# Edits to a minibinder against an SOS response-associated peptidase

The target is an SOS response-associated peptidase family protein from an uncultured Oscillibacter species, possibly a single domain of it. Its site combines exposed strands, hydrophobic helix surfaces and several arginines.

Target sequence: RPMFRRSVMERRCVIPTTGFYEWGPDGEGKKRKYRFNLPGTRALYLAGLWNNFAEERKCVILTTAANASMEGIHDRMPVVLLREELERWVQDSGVATEILHRVPPELAVEALSGISENR

Starting 88-residue binder: QDYLSDEDREILSVMRLFVASAAGSISRRELFRMYREIRRKHPDASREDREVLLIEALQKARASSSGSGAGMSDMYLSTEQFFEMLQQ

The two are predicted to dock like this:
Amino acid sequence: RPMFRRSVMERRCVIPTTGFYEWGPDGEGKKRKYRFNLPGTRALYLAGLWNNFAEERKCVILTTAANASMEGIHDRMPVVLLREELERWVQDSGVATEILHRVPPELAVEALSGISENR
Amino acid sequence: QDYLSDEDREILSVMRLFVASAAGSISRRELFRMYREIRRKHPDASREDREVLLIEALQKARASSSGSGAGMSDMYLSTEQFFEMLQQ
Repeated sequence: RPMFRRSVMERRCVIPTTGFYEWGPDGEGKKRKYRFNLPGTRALYLAGLWNNFAEERKCVILTTAANASMEGIHDRMPVVLLREELERWVQDSGVATEILHRVPPELAVEALSGISENR
Repeated sequence: QDYLSDEDREILSVMRLFVASAAGSISRRELFRMYREIRRKHPDASREDREVLLIEALQKARASSSGSGAGMSDMYLSTEQFFEMLQQ
């Protein structure tokens, strides 16, 4: 249970990706896949915690309530880090706690091809 | 090993912040090797393209080096659950 409690104090990490994906309504009764990024960039950095477990390193992605940029699609989002925060997220537990309490950055949304078959 | 620009150093420094989670299977030497390969194959790539290509290489290497062949599923923890644990 406390496996990740100490990790906020000591073992934070940055998880790089090129976006995250959610299925959500398309407004016509079907589901559609959406990709989320920060506006104007393809690199996306997520807040993570790590710990060792049975000689294997485990990590988790922190999630929070979705902000308004995801309205109508999904109610959770990862904690997104801004480029200028990455080092402080890892190095400074006070800054990390502040980041975890804020509303996450607004995301740009792209509806993907590859239509849902929810009918 | 070729000269690294300030942009190259920044990209690599950011990716080292990833090391603590999945990069128990990806060494600093492997990170540099991946990046040199990207620069060699894509000499005219923009800074953003180099960054994205490195992220994609890291994601692929993470999936391969999990040893299980199934790859590591992402695990999630809500900030609400985390703050509740801190108050115990």

Initially, binder helices 1 and 4 lie around target Pro16, Tyr45 and Arg83, a short binder strand pairs with target Ile61 and Thr63, and helix 5 reaches target Val8 and Leu100. All structures and outcomes here are computed predictions, plausible but untested by experiment. Each candidate edits the binder that is the current lead and is compared with it.

(1) R47Q, V52I and L86V alter an arginine near the like-charged target Arg83 and residues touching target Arg42 and Arg5. Predicted binding is weaker. Ile52 adds target Ala43, but Gln47 and Val86 have no stable partners, and binder Ala20 loses its hydrogen bond to target Arg57. Shortening residue 86 may cost packing, though its effect is not isolated.

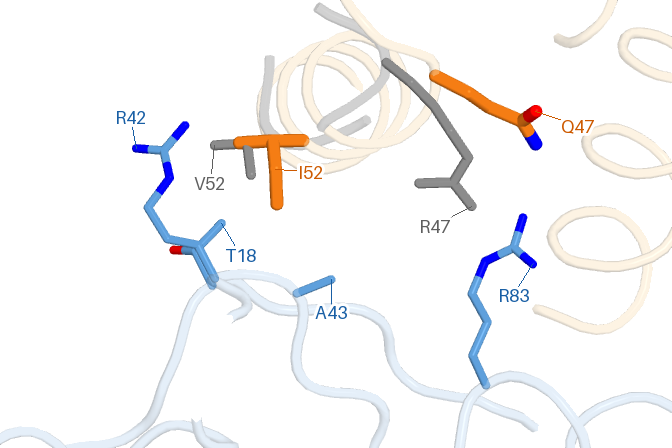
V52I and R47Q, with old side chains gray, new ones orange, and target Arg42, Ala43 and Arg83 blue. Each close-up shows one of several predicted models, with close polar atoms joined by dashes; only those that persist from model to model count as bonds in the text.

(2) Q59E puts a charge on a residue that hydrogen-bonds to target Thr17. Predicted binding is about the same, and the edit is not kept. Glu59 retains that bond and adds one to the target Thr18 backbone, a gain perhaps offset by the cost of desolvating a carboxylate.

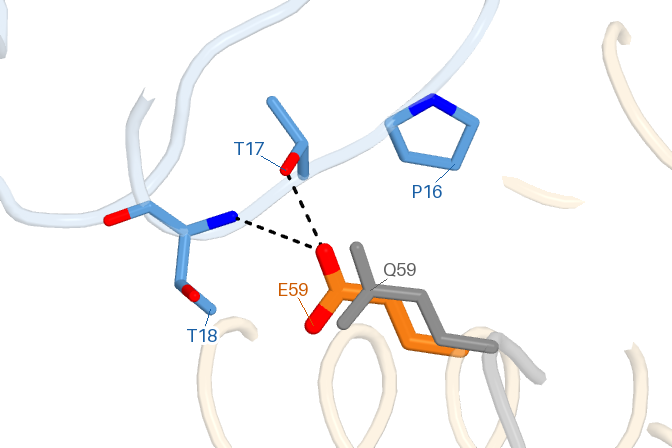
Q59E beside target Pro16, Thr17 and Thr18.

(3) E56Q, Y76V and E80D change residues that respectively graze target Thr18 and Arg42, rest on target Ile61 and Thr63, and form a salt bridge with target Arg76. The set is computed to be neutral. Val76 keeps only Thr63 and the bridge disappears, while binder Leu86 gains target Met9. The lost contacts appear dispensable or compensated.

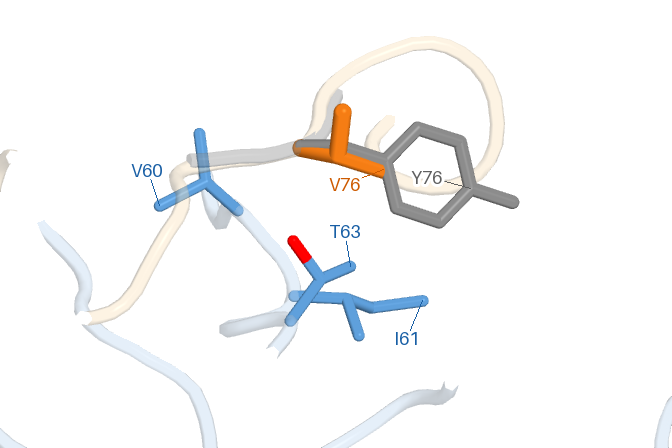
Y76V beside target Val60, Ile61 and Thr63.

(4) G69E replaces a loop glycine with no lasting target contact. Predicted binding is essentially unchanged. Glu69 only brushes target Glu56 and Lys58, probably staying too exposed to matter.

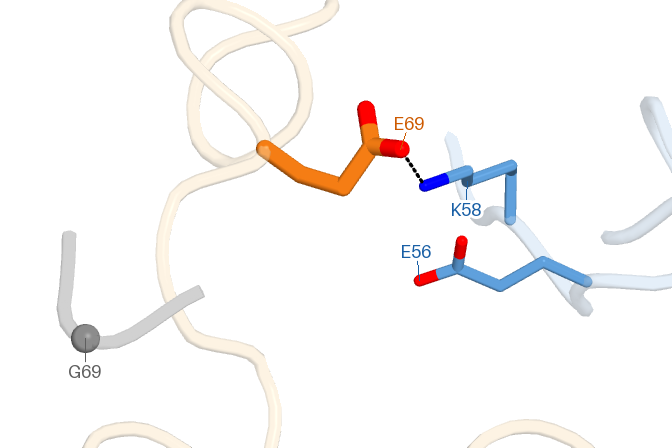
G69E near target Glu56 and Lys58, with the old binder overlaid on the new pose.

(5) F18Y, I55W and F83N alter three hydrophobic contacts: Phe18 with target Val14 and Pro16, Ile55 with target Pro16 through Thr18 and Ala43, and Phe83 with target Leu100 and His101. The combination is computed to be strongly unfavorable. No reliable binding arrangement emerges, so new contacts cannot be assigned. Crowding by tryptophan or lost packing at position 83 could be responsible.

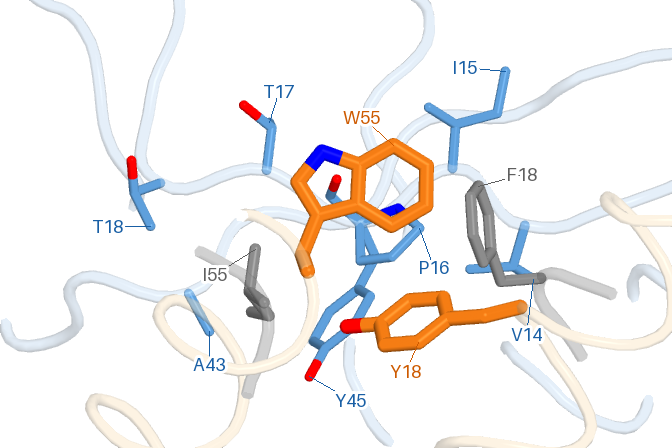
I55W and F18Y, laid onto the earlier design's pose, near target Val14, Pro16 and Tyr45.

(6) In I11E, E51Y and M75V, the original Ile11 skims target Arg83, Glu51 bonds to target Tyr45 and Arg83, and Met75 lies against target Val60. Predicted binding is much weaker. Tyr51 disengages and Glu11 takes over those polar partners, while Val75 preserves the methionine's contacts. Binder Val14 and Met15 both lose target Tyr45, suggesting that relocating the carboxylate disturbs helix 1.

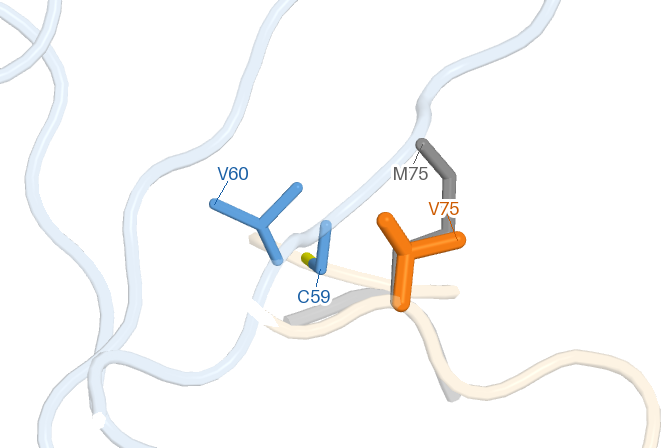
M75V beside target Cys59 and Val60.

(7) M72I changes a loop residue lacking a stable target partner. It is computed to make little difference. Ile72 likewise stays free, which probably explains the result, although binder Ser21 gains contact with target Trp50.

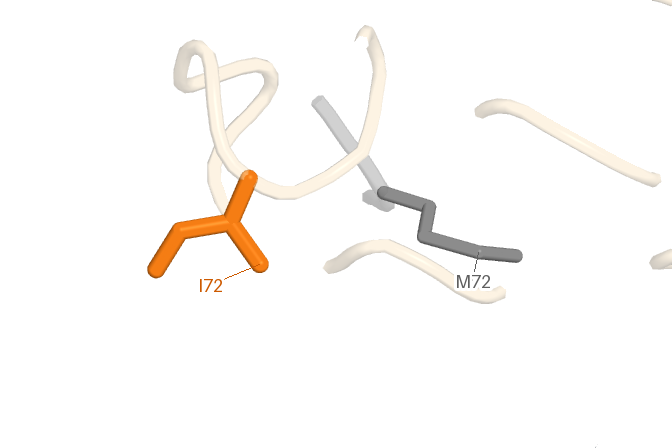
M72I, with the old binder overlaid on the new pose and no target residue close enough to draw.

(8) M75L, F83Y and L86W replace residues touching target Val60, the Leu100 and His101 pair, and Arg5, respectively. Predicted binding holds about level. Leu75 and Tyr83 preserve the old contacts, Tyr83 adds a hydrogen bond to His101, and Trp86 moves onto target Val8 and Met9. These positions seem to accept other sizable, mostly nonpolar side chains without net benefit.

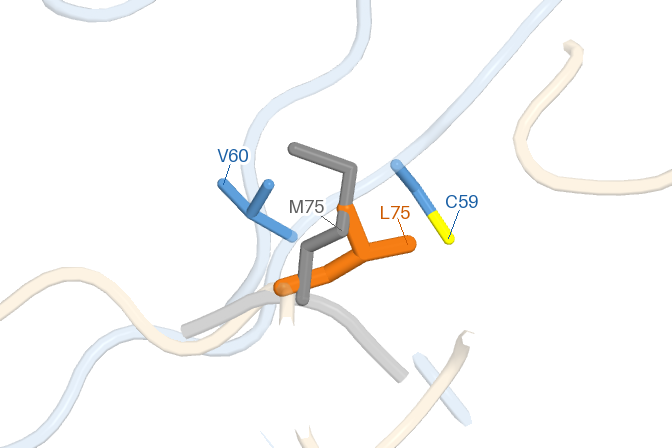
M75L beside target Cys59 and Val60.

(9) E51W, V52W and E80W substitute tryptophan where Glu51 engages target Ala43, Tyr45 and Arg83, Val52 touches target Arg42, and Glu80 pairs with target Arg76. Predicted binding is far weaker, and the binder cannot be placed with confidence. Because candidate 3 tolerates losing the Arg76 bridge, added bulk or loss of the Glu51 bonds is the likelier cause.

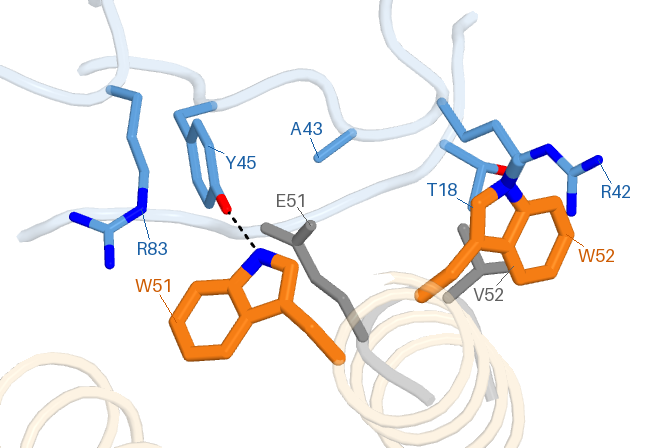
E51W and V52W near target Arg42, Ala43, Tyr45 and Arg83.

(10) S21A, M75P and Y76S affect a serine on target Cys13 and two residues lying along target Val60, Ile61 and Thr63. The result is computed to be highly unfavorable. Ala21 shifts to target Pro16, Pro75 keeps its backbone bond to Ile61, and Ser76 loses Thr63. Binder Val14 and Met15 again leave target Tyr45, so a displaced helix 1 may contribute.

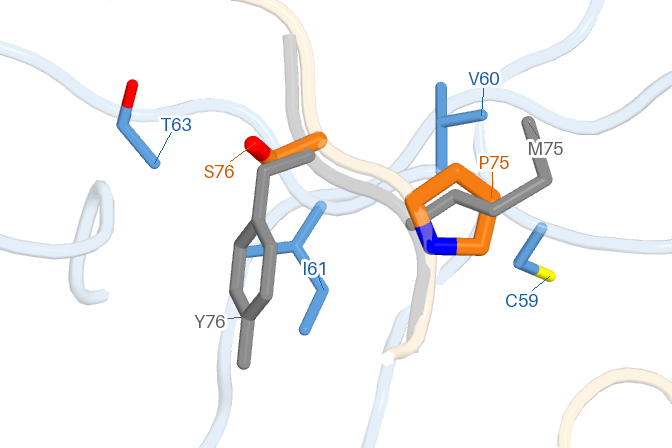
M75P and Y76S along target Val60, Ile61 and Thr63.

(11) E10I, E48D and S78W replace a salt-bridge partner of target Arg83, a hydrogen-bond partner of target Thr41 and Arg42, and a serine grazing target Thr63 and Arg76. Predicted binding is weaker. Ile10 scarcely reaches Arg83, and Asp48 and Trp78 hold no contacts. Removing one carboxylate and shortening the reach of another plausibly explains the decline.

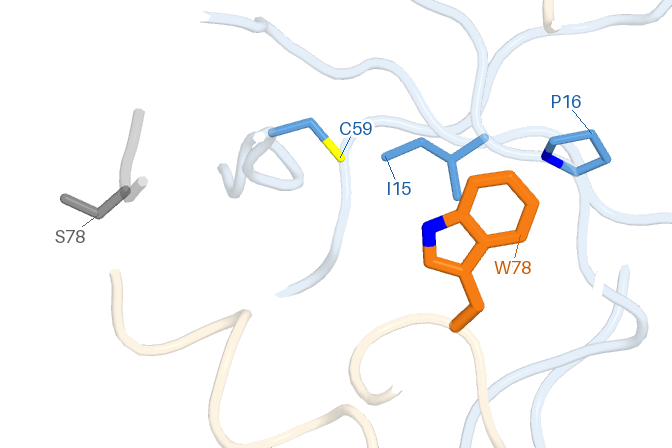
S78W with target Ile15, Pro16 and Cys59, the old binder overlaid on the new pose.

(12) E56S, M72L and D74N change a glutamate skimming target Thr18 and Arg42, a free methionine, and an aspartate against target Ile61. The computed effect is negligible. Ser56 and Asn74 make only marginal contacts and Leu72 none, suggesting that these side chains contribute little.

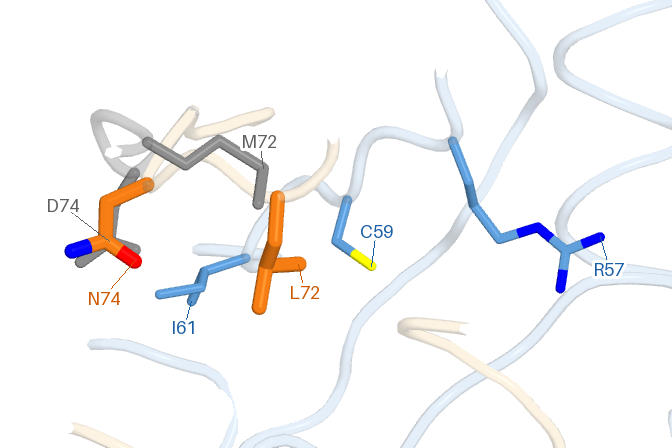
M72L and D74N near target Arg57, Cys59 and Ile61, with the old binder overlaid on the new pose.

(13) L17H replaces a leucine nestled against target Val14, Leu86, Glu87 and Val90. Predicted binding is similar, leaving the starting design as the current lead. His17 retains only Glu87 and Val90, so the site may be exposed enough to accept a polar ring.

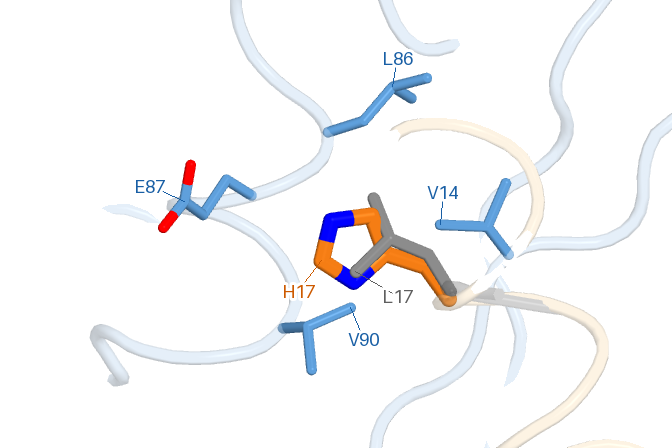
L17H among target Val14, Leu86, Glu87 and Val90.

(14) F18N, M72I and M85L change a phenylalanine on target Val14 and Pro16, the free loop methionine, and a methionine grazing target Arg1 and Arg5. Predicted binding is stronger, and all three edits enter the current lead. Leu85 sits against target Arg5 and Val8. Asn18 keeps only Pro16, but binder Val19 gains a backbone hydrogen bond with target Val14 and contacts with target Cys13 and Cys59. Since M72I alone is neutral, closer backbone approach near position 18 or better packing at 85 is the likelier explanation, though neither is isolated.

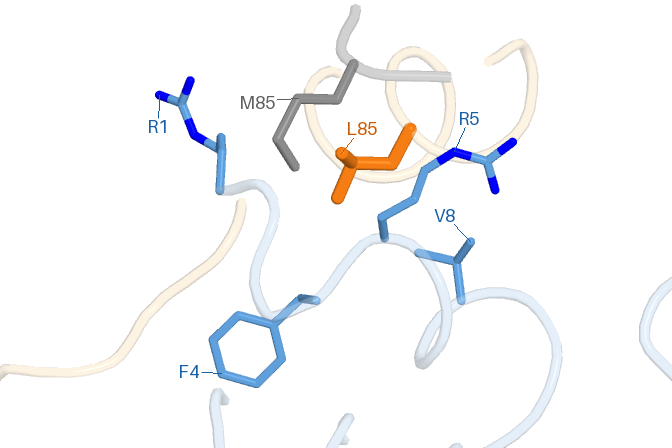
M85L beside target Arg1, Phe4, Arg5 and Val8.

(15) G71V replaces a loop glycine that has no persistent target contact. The edit is computed to be favorable and joins the current lead. Val71 only brushes target Arg57, so contacts do not explain the gain. A branched residue might usefully restrict the loop's motion.

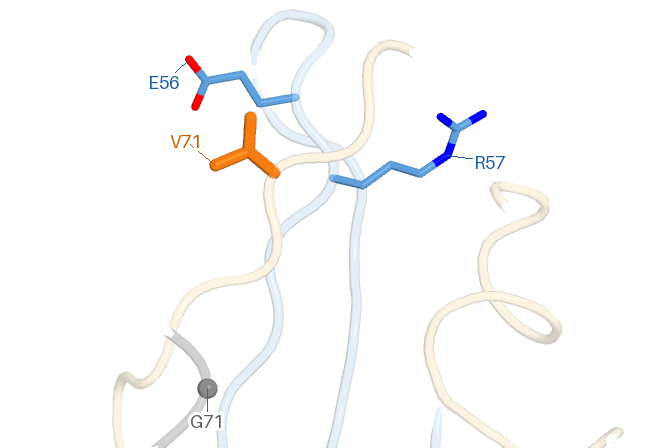
G71V near target Glu56 and Arg57, with the old binder overlaid on the new pose.

(16) A22P changes a helix 2 alanine resting on target Trp50. Predicted binding is weaker. Pro22 loses that contact, and binder Val19 loses its backbone bond to target Val14 and its packing against target Cys13 and Ile15. Proline's constrained backbone probably distorts this segment.

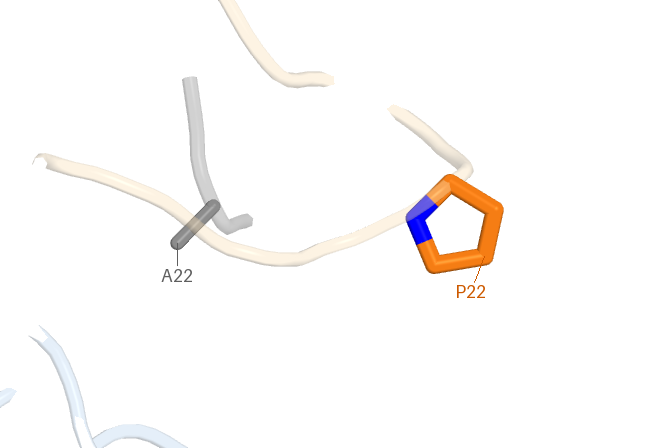
A22P, with the old binder overlaid on the new pose and no target residue close enough to draw.

(17) In E10L, F82N and Q88E, the original Glu10 pairs with target Arg83, Phe82 sits among target Val8, Leu49, Leu62 and Leu100, and Gln88 makes a backbone hydrogen bond to target Arg5. The set is computed to be strongly unfavorable. Leu10 touches Arg83 without a salt bridge, Asn82 and Glu88 disengage, and binder Met75 and Thr79 lose backbone bonds to the target strand. Emptying the hydrophobic pocket may loosen that pairing, although the other edits could contribute.

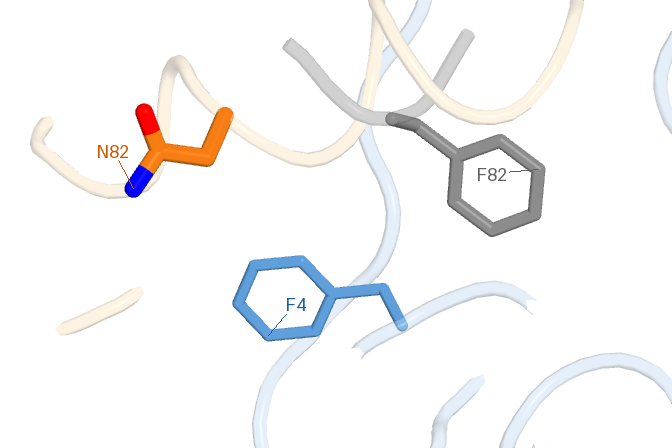
F82N near target Phe4, with the old binder overlaid on the new pose.

(18) L77F enlarges a strand residue that touches target Val60 and Leu62 and pairs with the backbone of target Ile61 and Thr63. Predicted binding is weaker. Phe77 keeps all of these and adds target Phe4 and Leu49, so lost contacts are not the explanation. The ring may crowd a space suited to leucine.

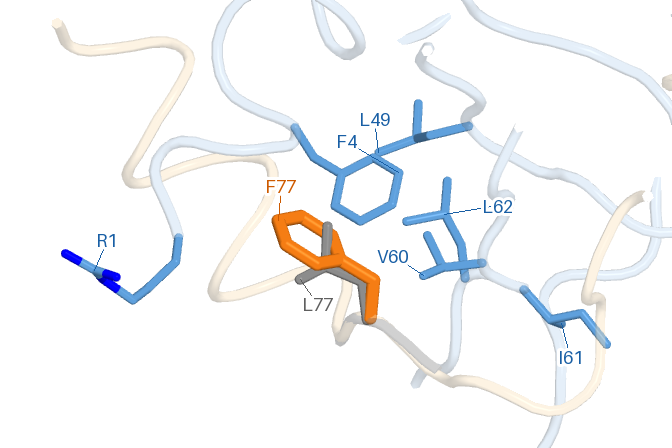
L77F among target Phe4, Leu49, Val60 and Leu62.

The best design is candidate 15, carrying F18N, G71V, M72I and M85L. Its predicted binding is much stronger than that of the starting design, and its interface is modelled with confidence.

Final sequence: QDYLSDEDREILSVMRLNVASAAGSISRRELFRMYREIRRKHPDASREDREVLLIEALQKARASSSGSGAVISDMYLSTEQFFELLQQ

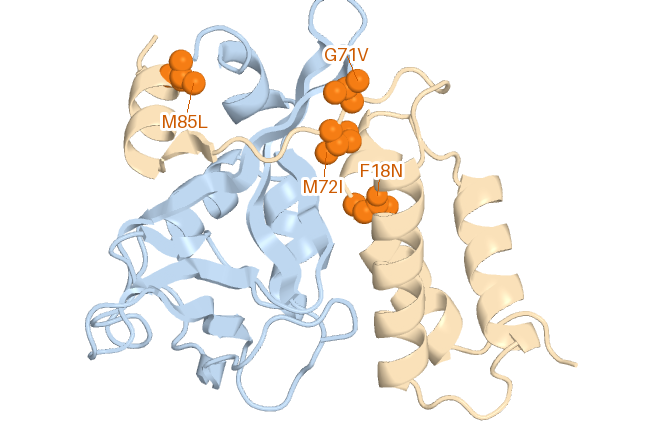
The final complex, with the target pale blue, the binder pale orange, and side chains that differ from the start as orange spheres.

The predictions favor a binder whose residues 75, 77 and 79 pair with the target backbone at Ile61 and Thr63, with leucine rather than phenylalanine at 77. Alongside, they favor hydrophobic side chains at binder positions 82, 83, 85 and 86, covering the surface around target Val8, Leu62 and Leu100. A second backbone pairing, binder Val19 with target Val14, accompanies asparagine at 18 and alanine at 22, and valine is preferred to glycine at loop position 71. On the polar side, binder Glu10 and Glu51 complement target Arg83 and binder Glu48 reaches target Arg42, while binder Val14, Met15 and Ile55 cover the patch formed by target Pro16 and Tyr45.

The predictions disfavor proline at binder position 22. With less certainty, because these edits come in groups, they also disfavor replacing those three glutamates, large aromatics at 51, 52 or 55, asparagine at 82 or 83, and proline at 75 together with serine at 76.